Side-chain preferences of a minibinder against a Bacillus subtilis EIIB protein

The target is the oligo-beta-mannoside-specific EIIB component of the phosphotransferase system (PTS) of Bacillus subtilis. Its binding site is formed by short helical stretches and the loops beside them, and the design set against it is a 92-residue helical minibinder.

Target sequence: MKKILLACSSGMSTSLLVTKMKEYAQSIGEEAEIWAVGQDKAKEDMRKADAVLIGPQMSFLKSELQKEADQYNIQVEVIDMMAYGMADGKKAYEQALSLMVNQ

Starting binder sequence: SKKEKYKFIERIFKEVDKLMQEAAKKKKKFSRKDIKKILDEAEKKLKPNGAEKKLYKEIVKETLKAQGKKEKVDLLEFLALQMDVLAPFMRQ

Structure prediction before any mutation:
């Protein structure tokens, strides 16, 4: 089971993107746990994840979050902004998968 | 085209993000005046063409409207607010 954490500020765009990512994973027969937390929970939750995507509005935290994620040998990357803005579940999901391959 | 619009909107966020991070080295909270100055400086760096200028003015208007009654915002609050403003334009 793939575990993908979105570190985003809460809001309708984040919730919609998570929903679209889950729908895409299901459509291709993949089991995935996908959830979102804010800045204050991101470091705590990332140990549960295989990859971390950061919302574009939190990009300034990438270095800090990657430093923590290095303890767990996971990669952190900023969500493609068009994928976030358009709630493109496929593109965001594939971005997360690409982080797992580059270990 | 829609691709050019999306790329311009992405350039807006990246430039604003850069300017805000630079400003955040010196202060933690930003007034409405601080934000207007950031958006004006971003426009100078983006050098938008005719259609882009119209879009940028609308985005600035919506950004300042979204800040509304909040006297001051921090870096994350502003970038979140800016992304919330930009996303609907990308979906049109």
């Amino acid at each position: 089971m793939k575990k993908i954490l979105l570190a985003c500020s809460s809001g309708m765009s984040t919730s919609l993107l998570v929903t679209k990512m889950k729908e895409y994973a299901q459509s291709i027969g993949e089991e995935a746990e996908i959830w979102a937390v804010g800045q204050d929970k991101a470091k705590e939750d990332m140990r549960k994840a295989d990859a971390v995507l950061i919302g574009p509005q939190m990009s300034f935290l990438k270095s800090e979050l990657q430093k923590e994620a290095d303890q767990y040998n996971i990669q952190v990357e900023v969500i493609d902004m068009m994928a976030y803005g358009m709630a493109d579940g496929k593109k965001a999901y594939e971005q997360a998968l690409s982080l797992m391959v580059n270990q | 085209s829609k691709k050019e619009k999306y790329k311009f909107i992405e350039r807006i966020f990246k430039e604003v993000d850069k300017l805000m991070q630079e400003a955040a080295k010196k202060k933690k909270k930003f007034s409405r005046k601080d934000i207007k100055k950031i958006l004006d400086e971003a426009e100078k760096k983006l050098k938008p063409n005719g259609a882009e200028k119209k879009l940028y003015k609308e985005i600035v208007k919506e950004t300042l409207k979204a800040q509304g009654k909040k006297e001051k915002v921090d870096l994350l609050e502003f970038l979140a607010l800016q992304m919330d403003v930009l996303a609907p334009f990308m979906r049109q």

On the target, one part of the site runs from P56 to F60, and another comprises M81, M82, Y84, G85 and M86. The starting binder meets both with its first and fourth helices. All mutations are in the binder, and each mutant is compared with the parent, the best design so far. The structures and binding effects described here, however plausible, are computed and have not been measured.

The first mutant, M90I, alters a fourth-helix methionine that rests on target M81, M82 and G85. In silico, its affinity is on par with the parent's, and M90 stays. The isoleucine trades target M81 for M86, which suggests that either hydrophobic side chain can serve on this patch.

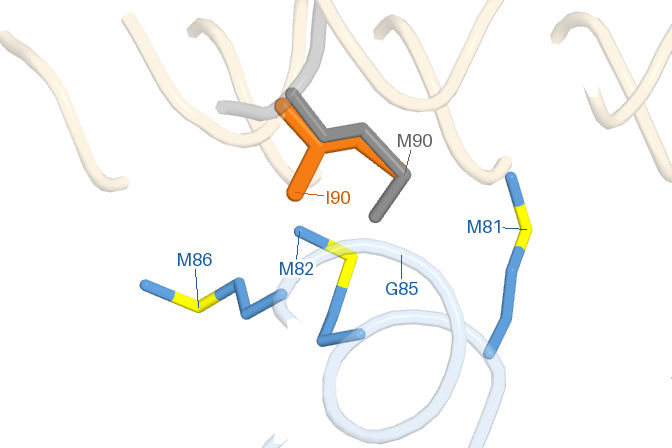
M90I beside target M81, M82, G85 and M86, with the old side chain in gray, the new one in orange and the target's residues in blue. Here and below, any dashes link polar atoms that lie close in one sampled model; some don't hold up in repeat predictions, and the text doesn't count them.

E10A/A80S changes a first-helix glutamate lying against target M81 and a fourth-helix alanine lying against target Q57. Predicted affinity goes up, and this mutant becomes the parent. A10 touches both M81 and M82 of the target, while S80 only grazes target S9 and Q57. Removing a charge from beside the methionines plausibly helps, though the two mutations cannot be credited separately.

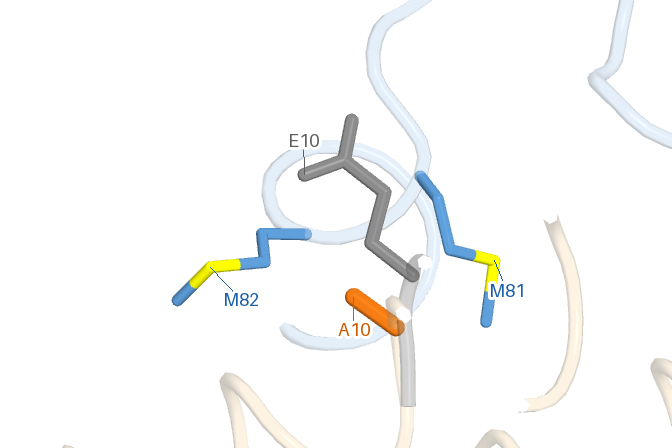
E10A with target M81 and M82.

M20A shortens a first-helix residue that has no lasting contact with the target. The mutation slightly improves predicted affinity and is kept. A20 makes no lasting contact either, but binder R91 gains a hydrogen bond to target S13. Any benefit is presumably indirect.

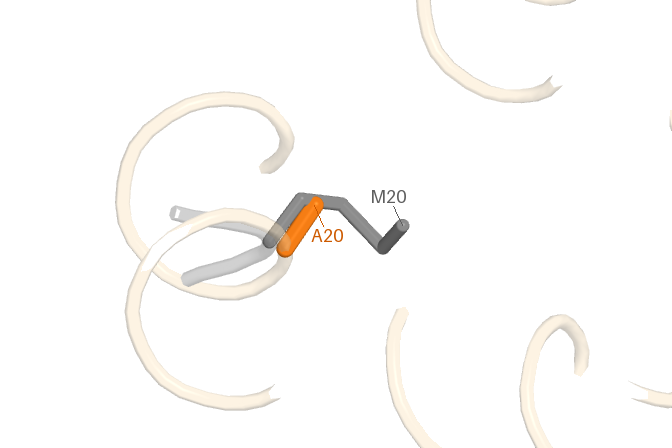
M20A, with no target residue near enough to draw.

Q21E/M90S replaces a first-helix glutamine resting on target F60 and the methionine that now covers target M82, G85 and M86. The model suggests that affinity is far lower than before, and the parent stands. E21 still meets F60, whereas S90 exchanges the hydrophobic packing for a hydrogen bond to the backbone of target G85. A small polar group is probably a poor partner for the target's methionines, although the new charge beside its aromatic ring may also be costly.

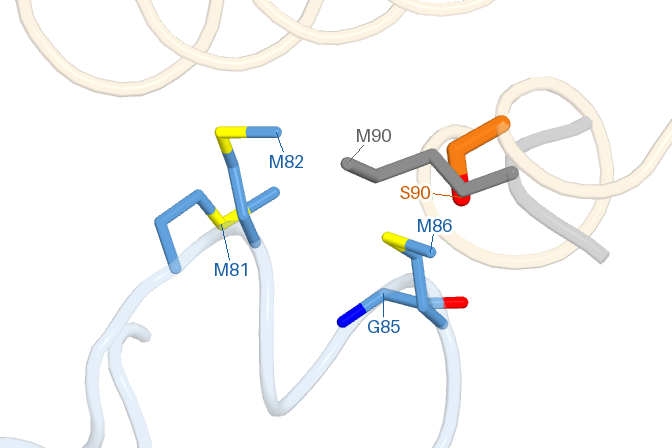
M90S with target M81, M82, G85 and M86.

A10E/D17E alters the alanine next to target M82 and a first-helix aspartate that hydrogen-bonds to target S59. In silico, affinity declines relative to the parent, so neither mutation is kept. E17 retains the S59 bond and adds another to the backbone of target F60, and E10 touches target M81 and M82, but binder M90 loses target G85 and M86. The restored charge or the longer side chain at position 17 may disturb packing by more than an extra hydrogen bond repays.

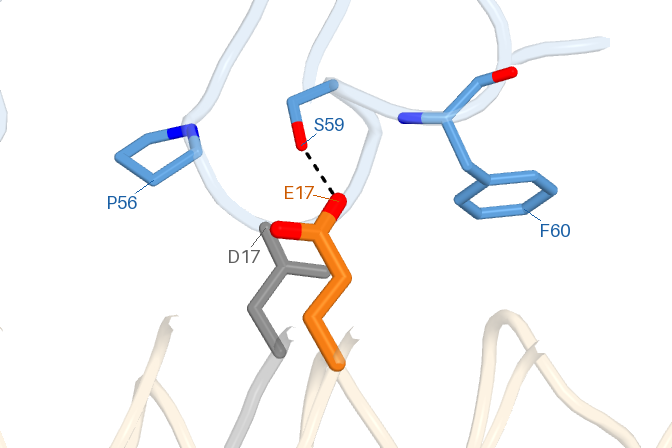
D17E with target P56, S59 and F60.

Y6L replaces a first-helix tyrosine that lies on target M82 and M86. Predicted affinity stays about the same, and the parent is retained. Leucine reaches the same methionines, so the aromatic ring and its hydroxyl appear dispensable.

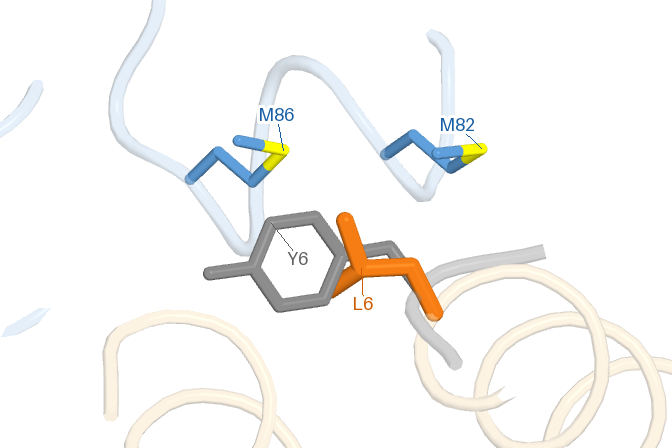
Y6L with target M82 and M86.

Y6N/L81A changes that tyrosine again, together with a fourth-helix leucine that has no stable target contact. The pair improves predicted affinity and is carried forward. N6 touches only target M82, A81 stays clear of the target, and binder M90 shifts from target M86 to M81. These contacts do not readily explain the gain, which could come from either mutation.

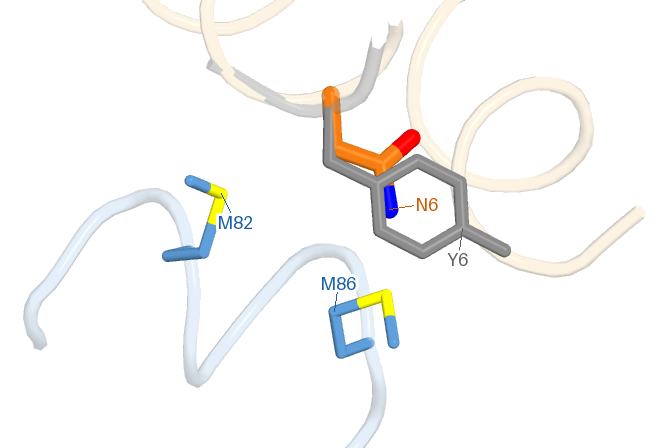
Y6N with target M82 and M86.

I12V/Q67R alters residues in the first and third helices, neither in sustained contact with the target. The model leaves affinity about where it was, and the pair is set aside. The new side chains also stay off the interface. A hydrogen bond that the parent now makes from binder S80 to target S9 disappears without evident net cost.

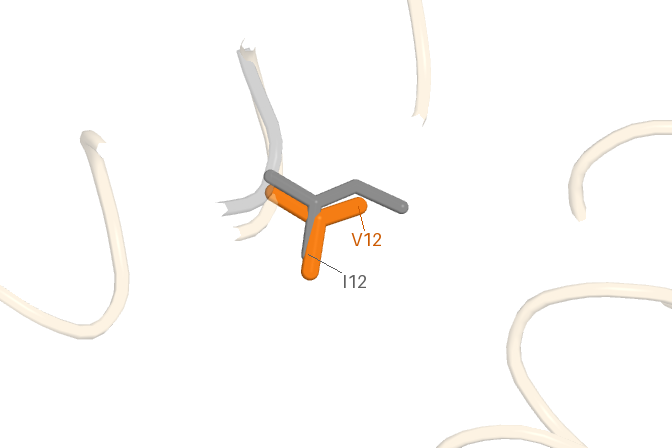
I12V, with no target residue close enough to be shown.

A87I enlarges a fourth-helix alanine that touches target G85. In silico, affinity improves over the parent, and I87 is adopted. The isoleucine reaches target Y84 as well as G85, while binder M90 regains target M86 and binder Q21 forms a hydrogen bond to target S59. Since glycine has no side chain, it probably leaves room that the larger hydrophobic residue fills.

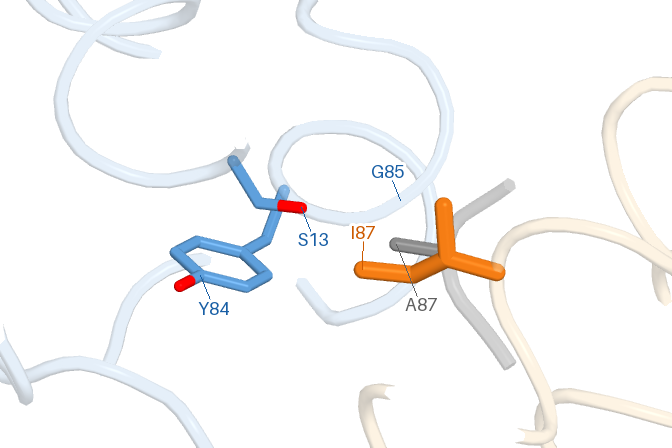
A87I with target S13, Y84 and G85.

L75I/L76M changes adjacent fourth-helix leucines, both against target F60, with L76 also on target Q57. Predicted affinity probably goes down, and the leucines stay. I75 still meets F60, and M76 spreads over target S9, Q39, M58 and F60, but it leaves Q57, and binder L79 loses F60. The leucines may fit around the ring better, despite methionine's wider reach.

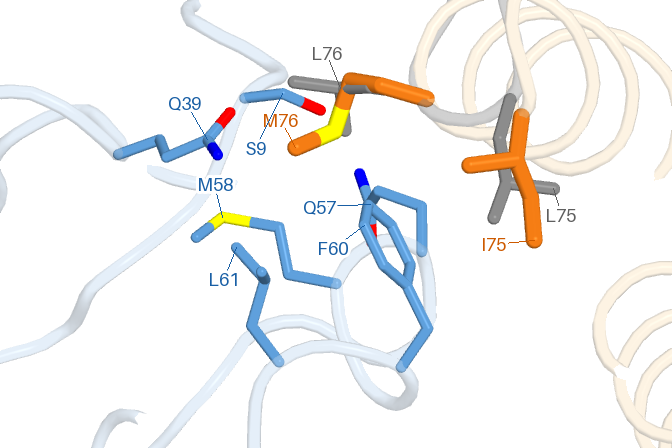
L75I and L76M with target S9, Q39, Q57, M58 and F60.

F13L replaces a first-helix phenylalanine that spans target P56, Q57 and M81. The mutation greatly weakens predicted affinity and is discarded. Of those contacts, L13 keeps only M81, and the hydrogen bonds from binder Q21 and S80 are lost. The loss belongs to this mutation alone, most likely because the ring bridges the two parts of the site and leucine is too small to do so.

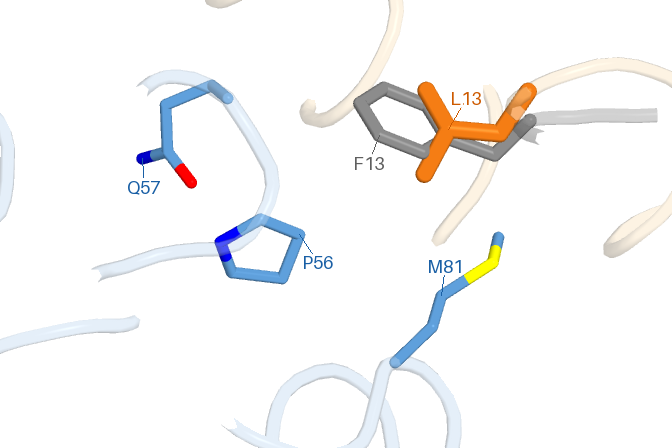
F13L with target P56, Q57 and M81.

Q21Y/R91I alters the glutamine that bonds to target S59 and rests on F60, and a fourth-helix arginine that bonds to the backbone of target G85. The model puts affinity far lower than before, so the parent is unchanged. Y21 keeps F60 but loses the S59 bond, and I91 has no stable contact with the target. The missing polar interactions are a likely cause, though their shares cannot be separated.

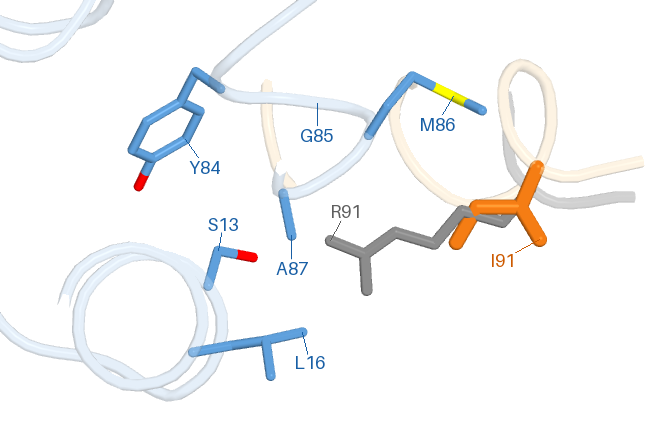
R91I with target S13, L16, Y84, G85 and M86.

A10E/I87A returns two positions to their starting residues, replacing the alanine on target M81 and M82 and the isoleucine on target Y84 and G85. In silico, affinity declines, and the reversions are rejected. E10 touches the same methionines, but A87 merely brushes target S13 and G85. The result agrees with the earlier gain from A87I, and does not show whether the glutamate adds a penalty of its own.

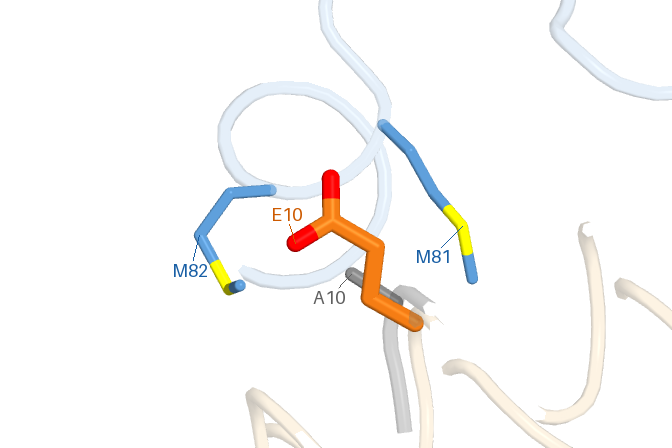
A10E with target M81 and M82.

L79S replaces a fourth-helix leucine that sits against target Q57 and F60. Predicted affinity goes down, and L79 remains. Serine still touches Q57 but no longer reaches F60, so lost hydrophobic cover on that ring is the probable reason.

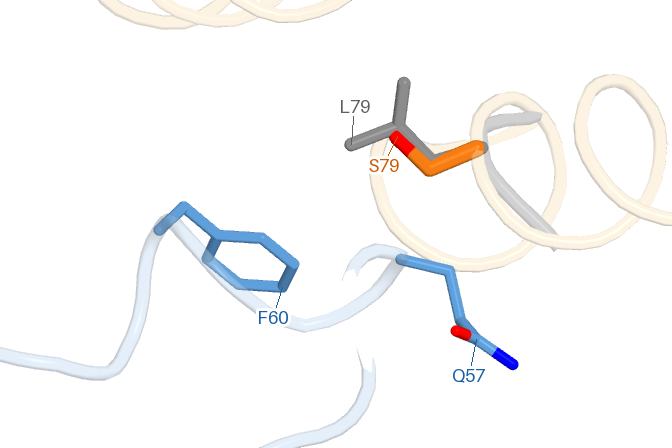
L79S with target Q57 and F60.

K7Y/A10W changes a first-helix lysine that skims target M82 and the alanine against target M81 and M82. The pair weakens predicted affinity and is dropped. Y7 makes no lasting contact, W10 touches only M81, and binder Q21 and S80 lose their hydrogen bonds. Tryptophan may be too bulky for this spot, although an effect of the tyrosine cannot be excluded.

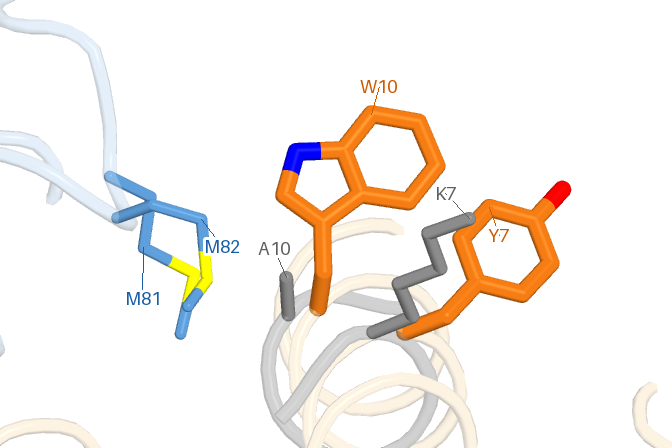
K7Y and A10W with target M81 and M82.

S80Q lengthens the serine that hydrogen-bonds to target S9. The model suggests that affinity remains about where it was, and S80 is retained. Glutamine bonds to both S9 and Q57 of the target and also lies against Q57. The cost of ordering a longer, flexible side chain may offset the added contact.

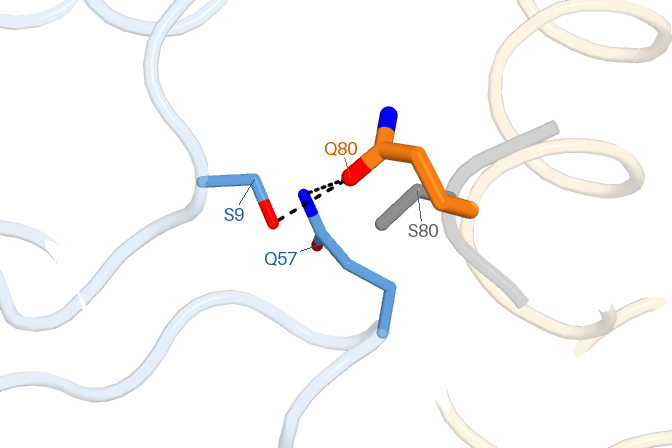
S80Q with target S9 and Q57.

The best design overall is therefore Y6N/E10A/M20A/A80S/L81A/A87I. Its predicted binding is far better than that of the starting design, and its interface is modelled with confidence.

Final binder sequence: SKKEKNKFIARIFKEVDKLAQEAAKKKKKFSRKDIKKILDEAEKKLKPNGAEKKLYKEIVKETLKAQGKKEKVDLLEFLSAQMDVLIPFMRQ

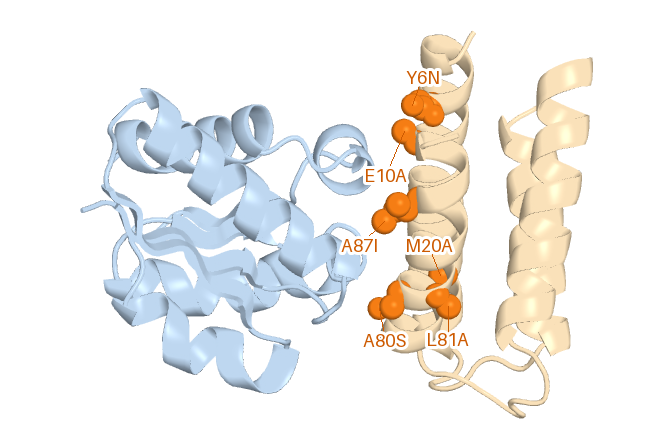
The final complex, with the target in pale blue, the binder in pale orange and the side chains that differ from the start as orange spheres.

Against this target, the predictions favor a binder whose first and fourth helices lay well-fitted hydrophobic side chains across both parts of the site. The clearest evidence, from single mutations, supports phenylalanine at binder position 13 to bridge target P56, Q57 and M81, leucine at 79 against target F60, and isoleucine at 87 over target Y84 and G85. Methionine and isoleucine serve about equally at binder position 90, and leucines are probably preferable at 75 and 76. Binder M83 contacts target P56, M81 and Y84, but is never varied.

Less certainly, since the evidence comes from paired mutations, the predictions favor a small uncharged residue at binder position 10, hydrogen bonds from binder D17 and Q21 to target S59, and a bond from binder R91 to the backbone of target G85. Binder positions 6 and 80 are more tolerant. The changes to avoid are shrinking the hydrophobic anchors, placing charge or great bulk at position 10, and trading the polar side chains at 21 and 91 for more hydrophobic ones. An added hydrogen bond does not by itself ensure higher predicted affinity.